# Designing a nanobody against a Bacteroidota response regulator receiver domain-containing protein

Target sequence: MTTNTPIIALVDDDKVFQLTSSRTLRAANLANNILQFENGEEALQFLKEHASESDALPDYIFLDINMPYVDGWMFLEDYATLKLNLKKEISIYMVSSSIDPRDVNRAKQDKNVREYIIKPVSREKFIELLNRAAA

Starting nanobody, numbered sequentially rather than by an antibody scheme: QVQLVESGGALVQPGGSLRLSCAASGFTFSTGIMRWYRQAPGKEREWVAGINLDNGYPSYEDSVKGRFTISRDDARNTVYLQMNSLKPEDTAVYYCAKLVFPEDGPYKDYWGQGTQVTVSS

Predicted starting complex, target first:
């Protein structure tokens, strides 16, 4: 009866993306524990502070590219080192409105990026990405 | 708006048992993560255990697995930490904390004031 509800982090300075994605995830019963960060720095700080807390760490990160301060690429660079100290494996999806092949190819080459997703992210796409435990 | 009050800390002998309580005042239902931390004198505060209120799944730090059990009573809005086979190394102030995920806006992290556990002969 109990459904495994993941912890999801949304790392994006776009307030519309933050709102619509959070509401979609909740309405589809995909997640209730949603961490919202406006940039990569806030997200990295959270991961560092909770590195040993497997129940506080996100299971999934949806990471935008273009953000102030620490952008998506800078996040991934720092994450590669930080990952070694985390008590839980985190699935990172890049989410962007960019269709530039250079961005897509760069994301494909990053070992920590599971998939590059073009905005907007539909309910069906979220279901696909998060339907790991139920399979 | 959420307040956390720990209770149940005491002096116990090695090998003994103790149950800590963390009562949350406010809503009876919430999503979020309830966690226990401890801090021994002269040491950094360390995470001990947590429970995801959405699904009831507990997590434990390696040194307490098999000895400590986290549980919940939703009717009383309370989380418990059952501590068995206590060792002198478990002596610390134990803190309850709650990570809350609002529907819109940043997460919030609430902390209690702590309760003293002393394991000594």
């Amino acid at each position: 009866m109990t459904t495994n509800t993941p912890i999801i982090a949304l790392v994006d300075d776009d307030k519309v993306f933050q709102l619509t994605s959070s509401r979609t995830l909740r309405a589809a019963n995909l997640a209730n524990n949603i961490l919202q960060f406006e940039n990569g720095e806030e997200a990295l700080q959270f991961l560092k502070e909770h590195a040993s807390e497997s129940d506080a760490l996100p299971d999934y990160i949806f990471l935008d590219i273009n953000m102030p301060y620490v952008d998506g690429w800078m996040f991934l660079e720092d994450y590669a080192t930080l990952k070694l100290n985390l008590k839980k494996e985190i699935s990172i999806y890049m989410v962007s409105s960019s269709i530039d092949p250079r961005d897509v190819n760069r994301a494909k080459q990053d070992k920590n990026v599971r998939e590059y997703i073009i905005k907007p992210v539909s309910r069906e796409k979220f279901i696909e990405l998060l339907n790991r435990a139920a399979a | 708006q959420v307040q956390l009050v720990e209770s149940g800390g005491a002096l116990v002998q090695p090998g003994g048992s103790l149950r800590l309580s963390c009562a949350a005042s406010g809503f009876t239902f919430s999503t979020g993560i309830m966690r226990w931390y401890r801090q021994a004198p002269g040491k950094e505060r360390e995470w001990v255990a947590g429970i995801n209120l959405d699904n009831g799944y507990p997590s434990y730090e390696d040194s307490v697995k098999g000895r400590f059990t986290i549980s919940r009573d939703d009717a009383r809005n309370t989380v418990y930490l059952q501590m068995n086979s206590l060792k002198p190394e478990d002596t610390a102030v134990y803190y309850c904390a709650k990570l809350v995920f609002p529907e819109d806006g940043p997460y919030k992290d609430y902390w209690g004031q702590g309760t003293q556990v002393t394991v000594s002969s």

All structures and outcomes here are model predictions, not experimental measurements.

## 1. p.Asn55Asp + p.Tyr57Lys

In the binder's CDR2, Asn55 grazes target Thr2 through Thr5, and Tyr57 rests on target Asn4. How does predicted affinity change with p.Asn55Asp + p.Tyr57Lys?

Result: Predicted affinity rises, and this variant becomes the running best. Binder Asp55 lies against target Thr5 and hydrogen-bonds to its backbone, while binder Asp54 also settles against that threonine. The lysine only skims target Asn4, so the aspartate's new bond is the likelier source of the gain.

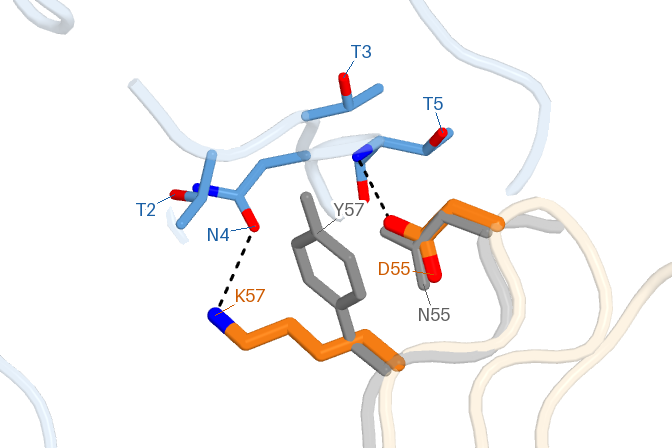
p.Asn55Asp + p.Tyr57Lys beside target Thr2 through Thr5, with old side chains gray, new ones orange and target residues blue. Each close-up shows one of several predicted models, with close polar atoms joined by dashes; the description keeps to bonds found in a majority of the models.

## 2. p.Asp54Tyr + p.Phe101Lys

Binder Asp54 contacts target Thr5. In CDR3, Phe101 covers target Asn33, Ile34 and Leu35 and makes a backbone hydrogen bond to target Arg26. Is weaker binding predicted for p.Asp54Tyr + p.Phe101Lys?

Result: Yes, much weaker binding is predicted, and no reliable pose emerges. A charged lysine may suit this partly hydrophobic strand poorly, though the bulky tyrosine could also be responsible.

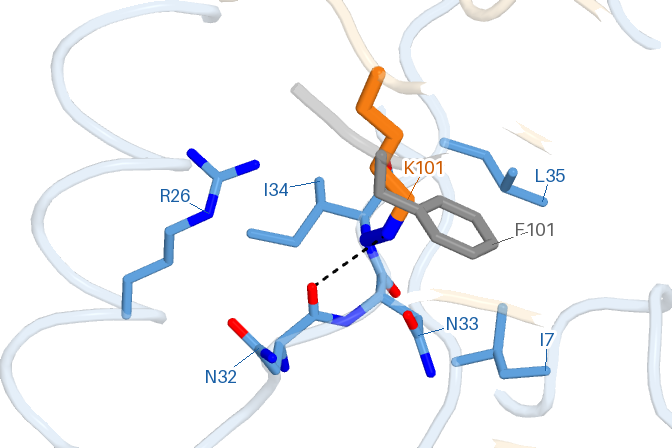
p.Phe101Lys near target Arg26, Asn33, Ile34 and Leu35.

## 3. p.Asp55Ser + p.Gly105Ser

Binder Asp55 bonds to the backbone of target Thr5, and CDR3's Gly105 makes a backbone hydrogen bond to target Gln36. Does p.Asp55Ser + p.Gly105Ser help, hurt or make no difference?

Result: It hurts predicted binding. Both bonds disappear, leaving binder Ser55 brushing target Thr3 and Thr5, and binder Ser105 brushing target Gln36. Serine may be too short to replace the aspartate, but the two effects cannot be separated.

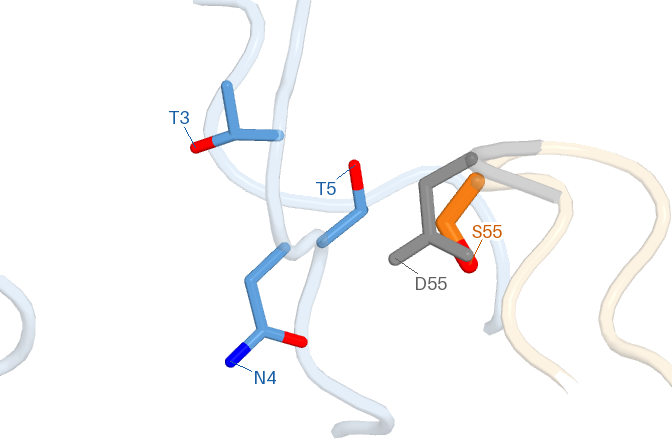
p.Asp55Ser beside target Thr3, Asn4 and Thr5.

## 4. p.Gly32Gln + p.Phe101Tyr

CDR1's Gly32 just reaches target Asn33, on the strand that binder Phe101 covers. Is there any predicted binding penalty from p.Gly32Gln + p.Phe101Tyr?

Result: Yes, a large predicted penalty, and the binder cannot be placed with confidence. There may be no room for glutamine, or tyrosine's hydroxyl may be buried without a partner.

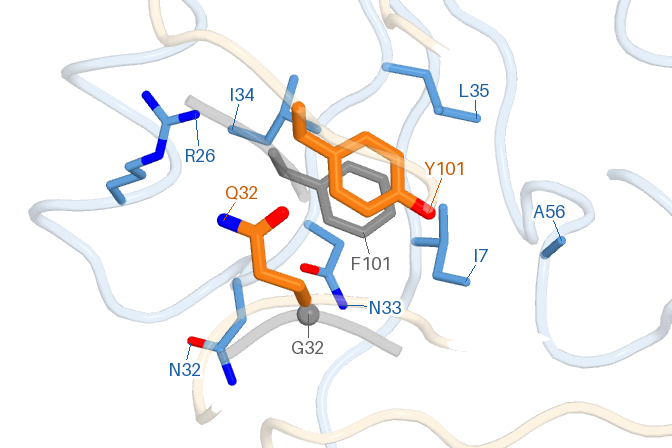
p.Gly32Gln + p.Phe101Tyr near target Ile7, Asn33, Ile34 and Leu35.

## 5. p.Gly32Val + p.Asp54Asn

Binder Gly32 lightly touches target Asn33, and binder Asp54 leans on target Thr5. Judging by predicted binding, is p.Gly32Val + p.Asp54Asn worth synthesizing?

Result: No, it is predicted to bind far worse, with no dependable pose. Branched valine may disrupt a loop shape that glycine allows, or the lost negative charge may matter.

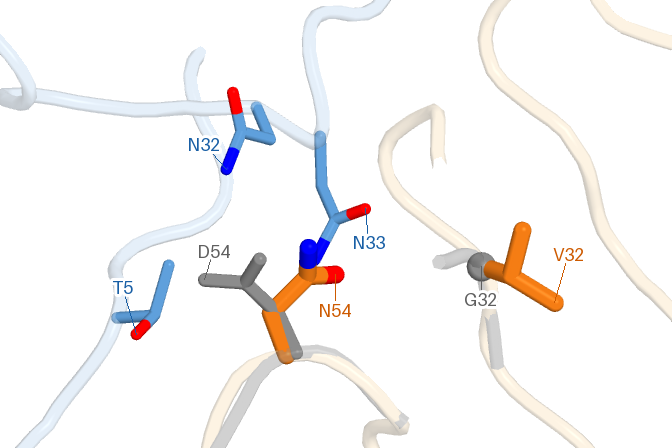
p.Gly32Val + p.Asp54Asn laid onto the earlier pose, with target Thr5, Asn32 and Asn33.

## 6. p.Ile33Trp + p.Arg35Ser

In CDR1, Ile33 sits against target Ile7 and Asp55, while Arg35 skims target His50, Glu53 and Asp55. What happens to predicted affinity with p.Ile33Trp + p.Arg35Ser?

Result: Predicted affinity falls steeply, and the pose is uncertain. Tryptophan may overfill the space, while serine removes a positive charge beside an acidic target loop.

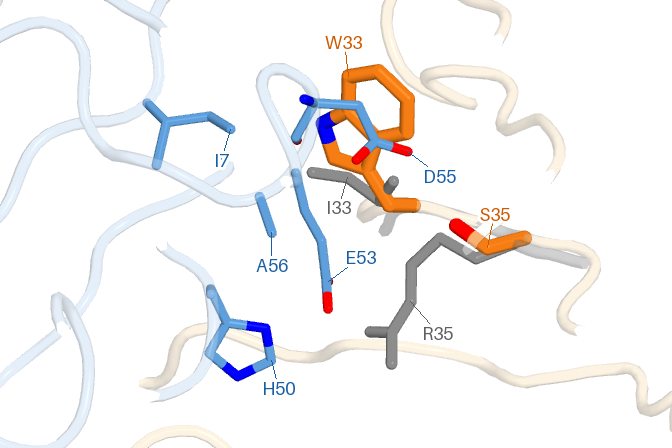
p.Ile33Trp + p.Arg35Ser laid onto the earlier pose, with target Ile7, Glu53 and Asp55.

## 7. p.Glu103Gln + p.Tyr107His

In CDR3, Glu103 rests on target Arg26 and makes a backbone hydrogen bond to target Ser22. Binder Tyr107 nestles against target Leu35, Phe37 and Phe46. Should p.Glu103Gln + p.Tyr107His be expected to bind less well than the running best?

Result: Yes, weaker binding is expected. The glutamine makes its backbone bond to target Arg26 instead. The histidine keeps target Leu35 and Phe37 and bonds to the backbone of target Gln36, but misses Phe46. Binder Asp54 also leaves target Thr5, and binder Gly105 loses its bond. Thinner hydrophobic cover and lost charge pairing may both contribute.

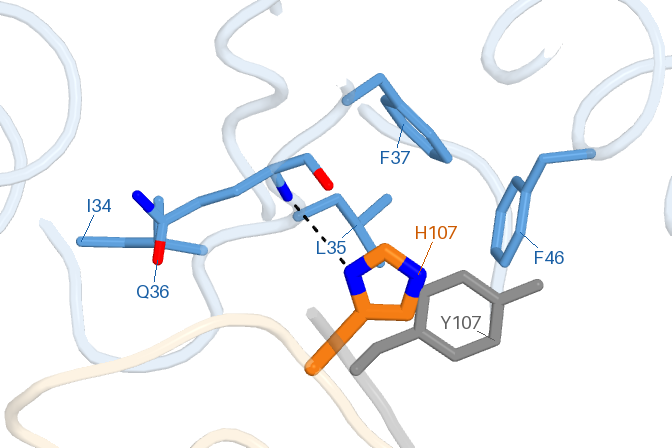
p.Tyr107His beside target Leu35, Gln36, Phe37 and Phe46.

## 8. p.Phe101Met + p.Tyr107Trp

Binder Phe101 and Tyr107 both touch target Leu35, the first extending to target Asn33 and Ile34, the second to Phe37 and Phe46. Is p.Phe101Met + p.Tyr107Trp helpful, harmful or neutral?

Result: Harmful to predicted binding, with no trustworthy pose. Both replacements are hydrophobic, which suggests that this surface also selects for shape.

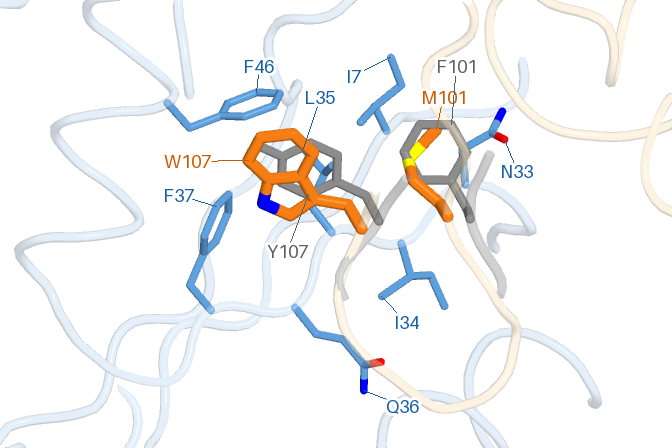
p.Phe101Met + p.Tyr107Trp near target Ile34, Leu35, Phe37 and Phe46.

## 9. p.Ile33His + p.Leu99Ile

Binder Ile33 contacts target Ile7 and Asp55, and CDR3's Leu99 contacts target Ala56. Does p.Ile33His + p.Leu99Ile carry a computed binding penalty?

Result: Yes, a heavy one is predicted, and the binder's placement is unresolved. Histidine may be too polar beside target Ile7, or isoleucine's branching near the backbone may fit poorly.

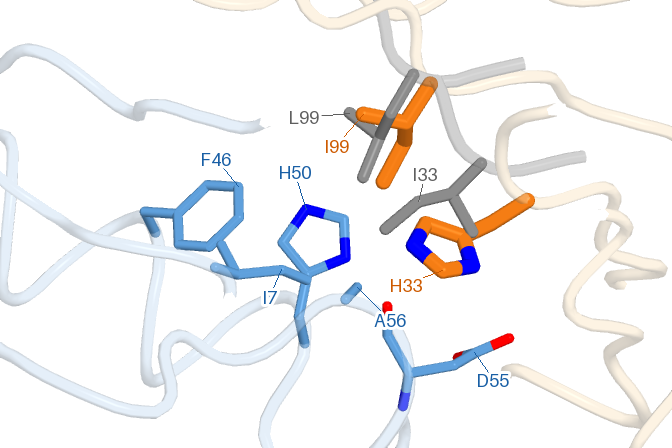
p.Ile33His + p.Leu99Ile near target Ile7, Asp55 and Ala56.

## 10. p.Ile33Leu + p.Gly105Ser

Binder Ile33 lies on target Ile7 and Asp55, and binder Gly105 has its backbone bond to target Gln36. Does p.Ile33Leu + p.Gly105Ser merit synthesis, going by its predicted affinity?

Result: Very likely, since predicted binding improves greatly, and this becomes the running best. The leucine meets target Ile7 and Ala56. Target Asp55 gains a salt bridge from binder Arg35 and a hydrogen bond from framework Trp47, while framework Asp62 pairs with target Lys87. The serine only grazes target Gln36, and binder Pro102 loses its backbone bond to target Arg26. Leucine may let the acidic loop seat better, although neither mutation is tested alone.

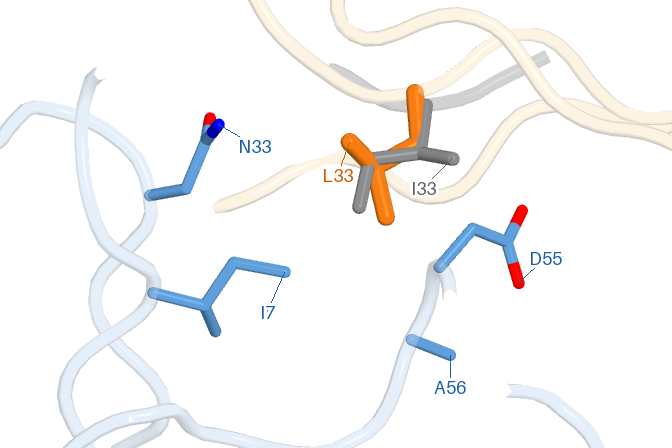
p.Ile33Leu beside target Ile7, Asp55 and Ala56.

## 11. p.Leu99Phe + p.Phe101Val

Binder Leu99 now only brushes target Phe46 and Ala56, while binder Phe101 still covers target Asn33 through Leu35. How does predicted affinity respond to p.Leu99Phe + p.Phe101Val?

Result: Predicted affinity drops sharply, and no convincing pose is found. Valine is probably too small to cover the strand, and the added ring may crowd its neighbors.

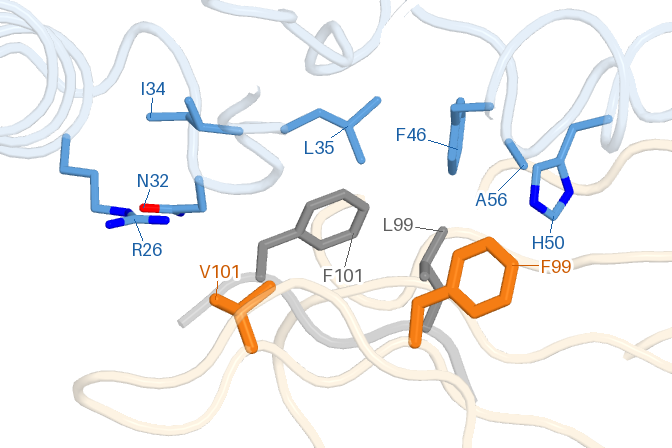
p.Leu99Phe + p.Phe101Val laid onto the earlier pose, with target Ile34, Leu35, Phe46 and Ala56.

## 12. p.Gly32Asp + p.Asp55Arg

Binder Gly32 grazes target Asn33, and binder Asp55 rests on target Asn4 and Thr5, bonding to the latter's backbone. Is poorer binding expected from p.Gly32Asp + p.Asp55Arg?

Result: Yes, far poorer binding is expected, with the pose in doubt. Arginine's side chain cannot accept a hydrogen bond as aspartate's does, and binder position 32 may again lack room.

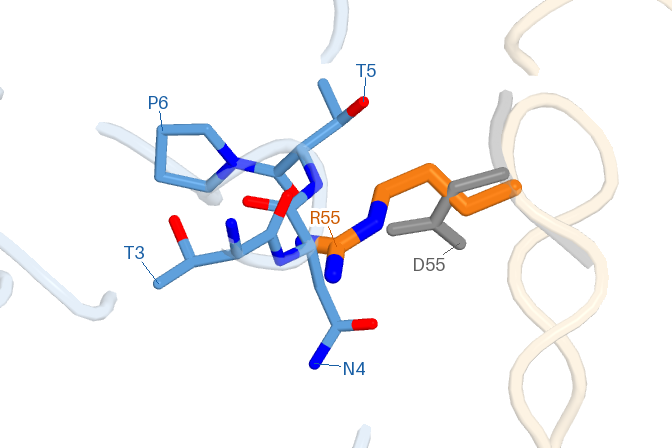
p.Asp55Arg laid onto the earlier pose, with target Thr3 through Pro6.

## 13. p.Leu33Ile + p.Tyr107Arg

Binder Leu33 touches target Ile7 and Ala56, and binder Tyr107 covers target Leu35, Phe37 and Phe46. Does p.Leu33Ile + p.Tyr107Arg help, hurt or change nothing?

Result: It hurts predicted binding badly, leaving no reliable pose. Arginine's charge probably suits the hydrophobic patch poorly, and reverting the leucine may undo an earlier gain.

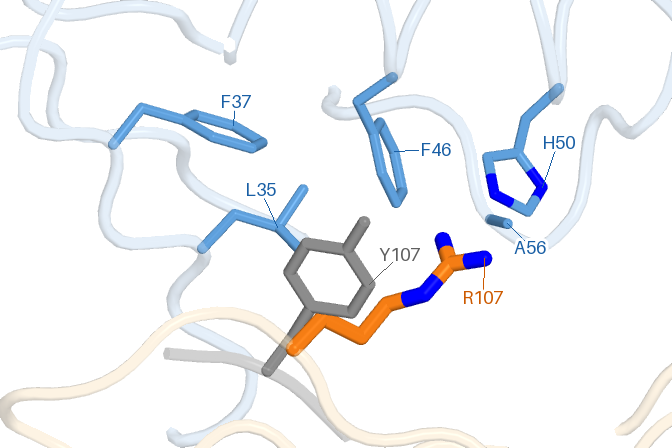
p.Tyr107Arg laid onto the earlier pose, with target Leu35, Phe37 and Phe46.

## 14. p.Gly50Leu + p.Tyr107Phe

CDR2's Gly50 just reaches target Asp55, while binder Tyr107 sits on target Leu35, Phe37 and Phe46. Any modelled binding penalty from p.Gly50Leu + p.Tyr107Phe?

Result: Yes, a severe predicted penalty. The binder adopts a different pose, with the leucine on target Met74 and the phenylalanine on target Leu82 and Asn85. Leucine's bulk may obstruct the original fit, though the missing hydroxyl could matter too.

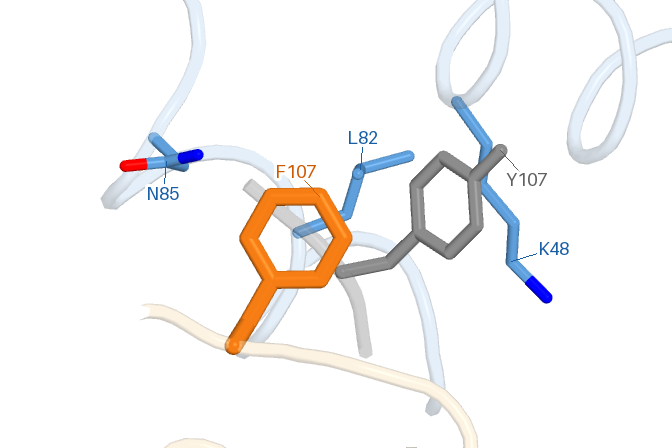
p.Tyr107Phe near target Lys48, Leu82 and Asn85, with the old binder laid onto the new pose.

## 15. p.Lys57Tyr + p.Asp104Gly

Binder Lys57 skims target Asn4, and CDR3's Asp104 has no consistent target partner. Is p.Lys57Tyr + p.Asp104Gly worth making, given its computed affinity?

Result: Probably, as predicted binding improves, and this becomes the running best. The restored tyrosine rests on target Asn4, the glycine makes a backbone hydrogen bond to target Gln36, and binder Asp55 adds a hydrogen bond to target Thr5. Both the ring's broad surface and glycine's flexibility may help.

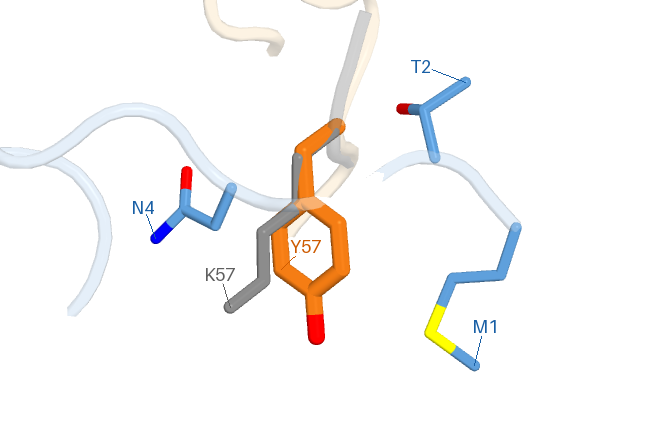
p.Lys57Tyr beside target Met1, Thr2 and Asn4.

## 16. p.Tyr57Lys + p.Ser105Gly

Binder Tyr57 lies against target Asn4, and binder Ser105 brushes target Gln36. What change in predicted affinity follows p.Tyr57Lys + p.Ser105Gly?

Result: Predicted affinity falls. The glycine regains its backbone bond to target Gln36, but the lysine scarcely reaches target Asn4. This suggests that tyrosine is preferable, and that variant 1 improves despite its lysine.

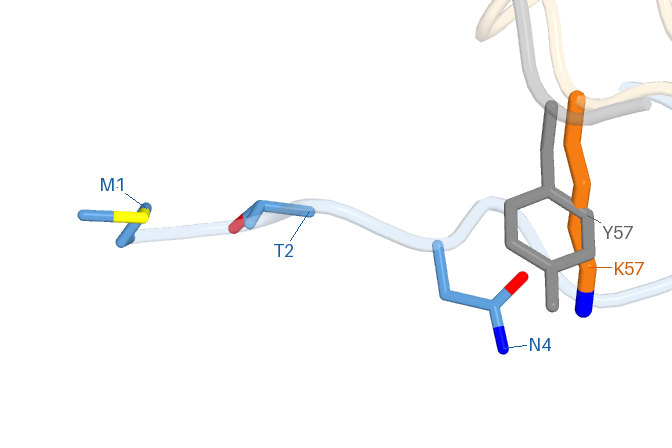
p.Tyr57Lys beside target Met1, Thr2 and Asn4.

## 17. p.Arg35Tyr + p.Pro102Gln

Binder Arg35 forms salt bridges with target Glu53 and Asp55, while CDR3's Pro102 grazes target Arg26 and Gln36. Is p.Arg35Tyr + p.Pro102Gln expected to bind less well?

Result: Yes, much weaker binding is predicted, with no well-defined pose. Tyrosine cannot replace the salt bridges, and removing proline may loosen CDR3.

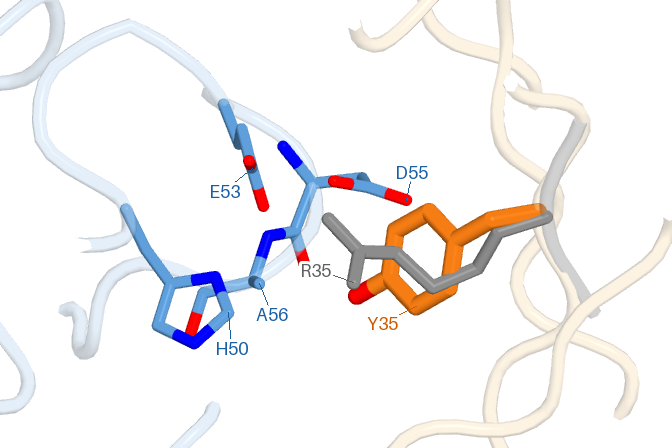
p.Arg35Tyr laid onto the earlier pose, with target His50, Glu53 and Asp55.

## What does this target want from a binder?

Variant 15 is the overall best, with far better predicted binding than the start and a confidently modelled interface. Its net changes are p.Ile33Leu + p.Asn55Asp + p.Asp104Gly + p.Gly105Ser.

Final sequence: QVQLVESGGALVQPGGSLRLSCAASGFTFSTGLMRWYRQAPGKEREWVAGINLDDGYPSYEDSVKGRFTISRDDARNTVYLQMNSLKPEDTAVYYCAKLVFPEGSPYKDYWGQGTQVTVSS

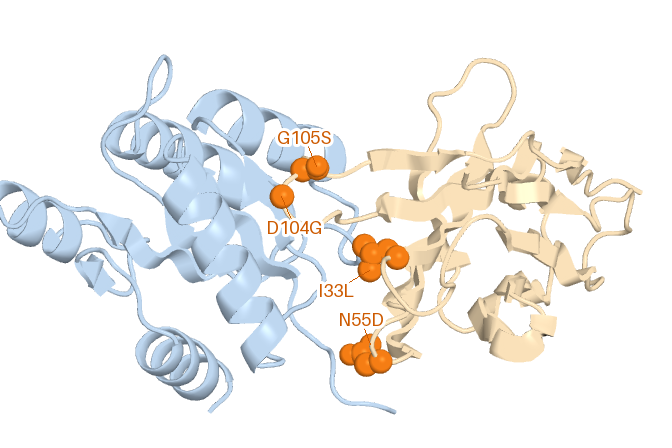
The final complex, with the target pale blue, the binder pale orange and side chains that differ from the start as orange spheres.

Because every variant pairs two mutations, preferences at single positions are inferences. The predictions favor aromatic rings in CDR3, with Phe101 over target Asn33 through Leu35, and Tyr107 over target Leu35, Phe37 and Phe46. Between them, binder Glu103 forms a salt bridge with target Arg23, and flexible binder Gly104, next to Ser105, bonds to target Gln36.

They also favor an aliphatic binder Leu33 against target Ile7 and Ala56, and a positive binder Arg35 facing target Glu53 and Asp55, supported by hydrogen bonds from framework Tyr37 and Trp47. Near the target's N-terminus, they favor a hydrogen-bond acceptor, binder Asp55, at target Thr5 and a ring, binder Tyr57, at target Asn4.

The predictions argue against adding side chains at binder Gly32 or Gly50, placing tryptophan or histidine at binder position 33, and the tested replacements of binder Arg35, Asp54, Leu99, Phe101 and Tyr107, even the conservative ones.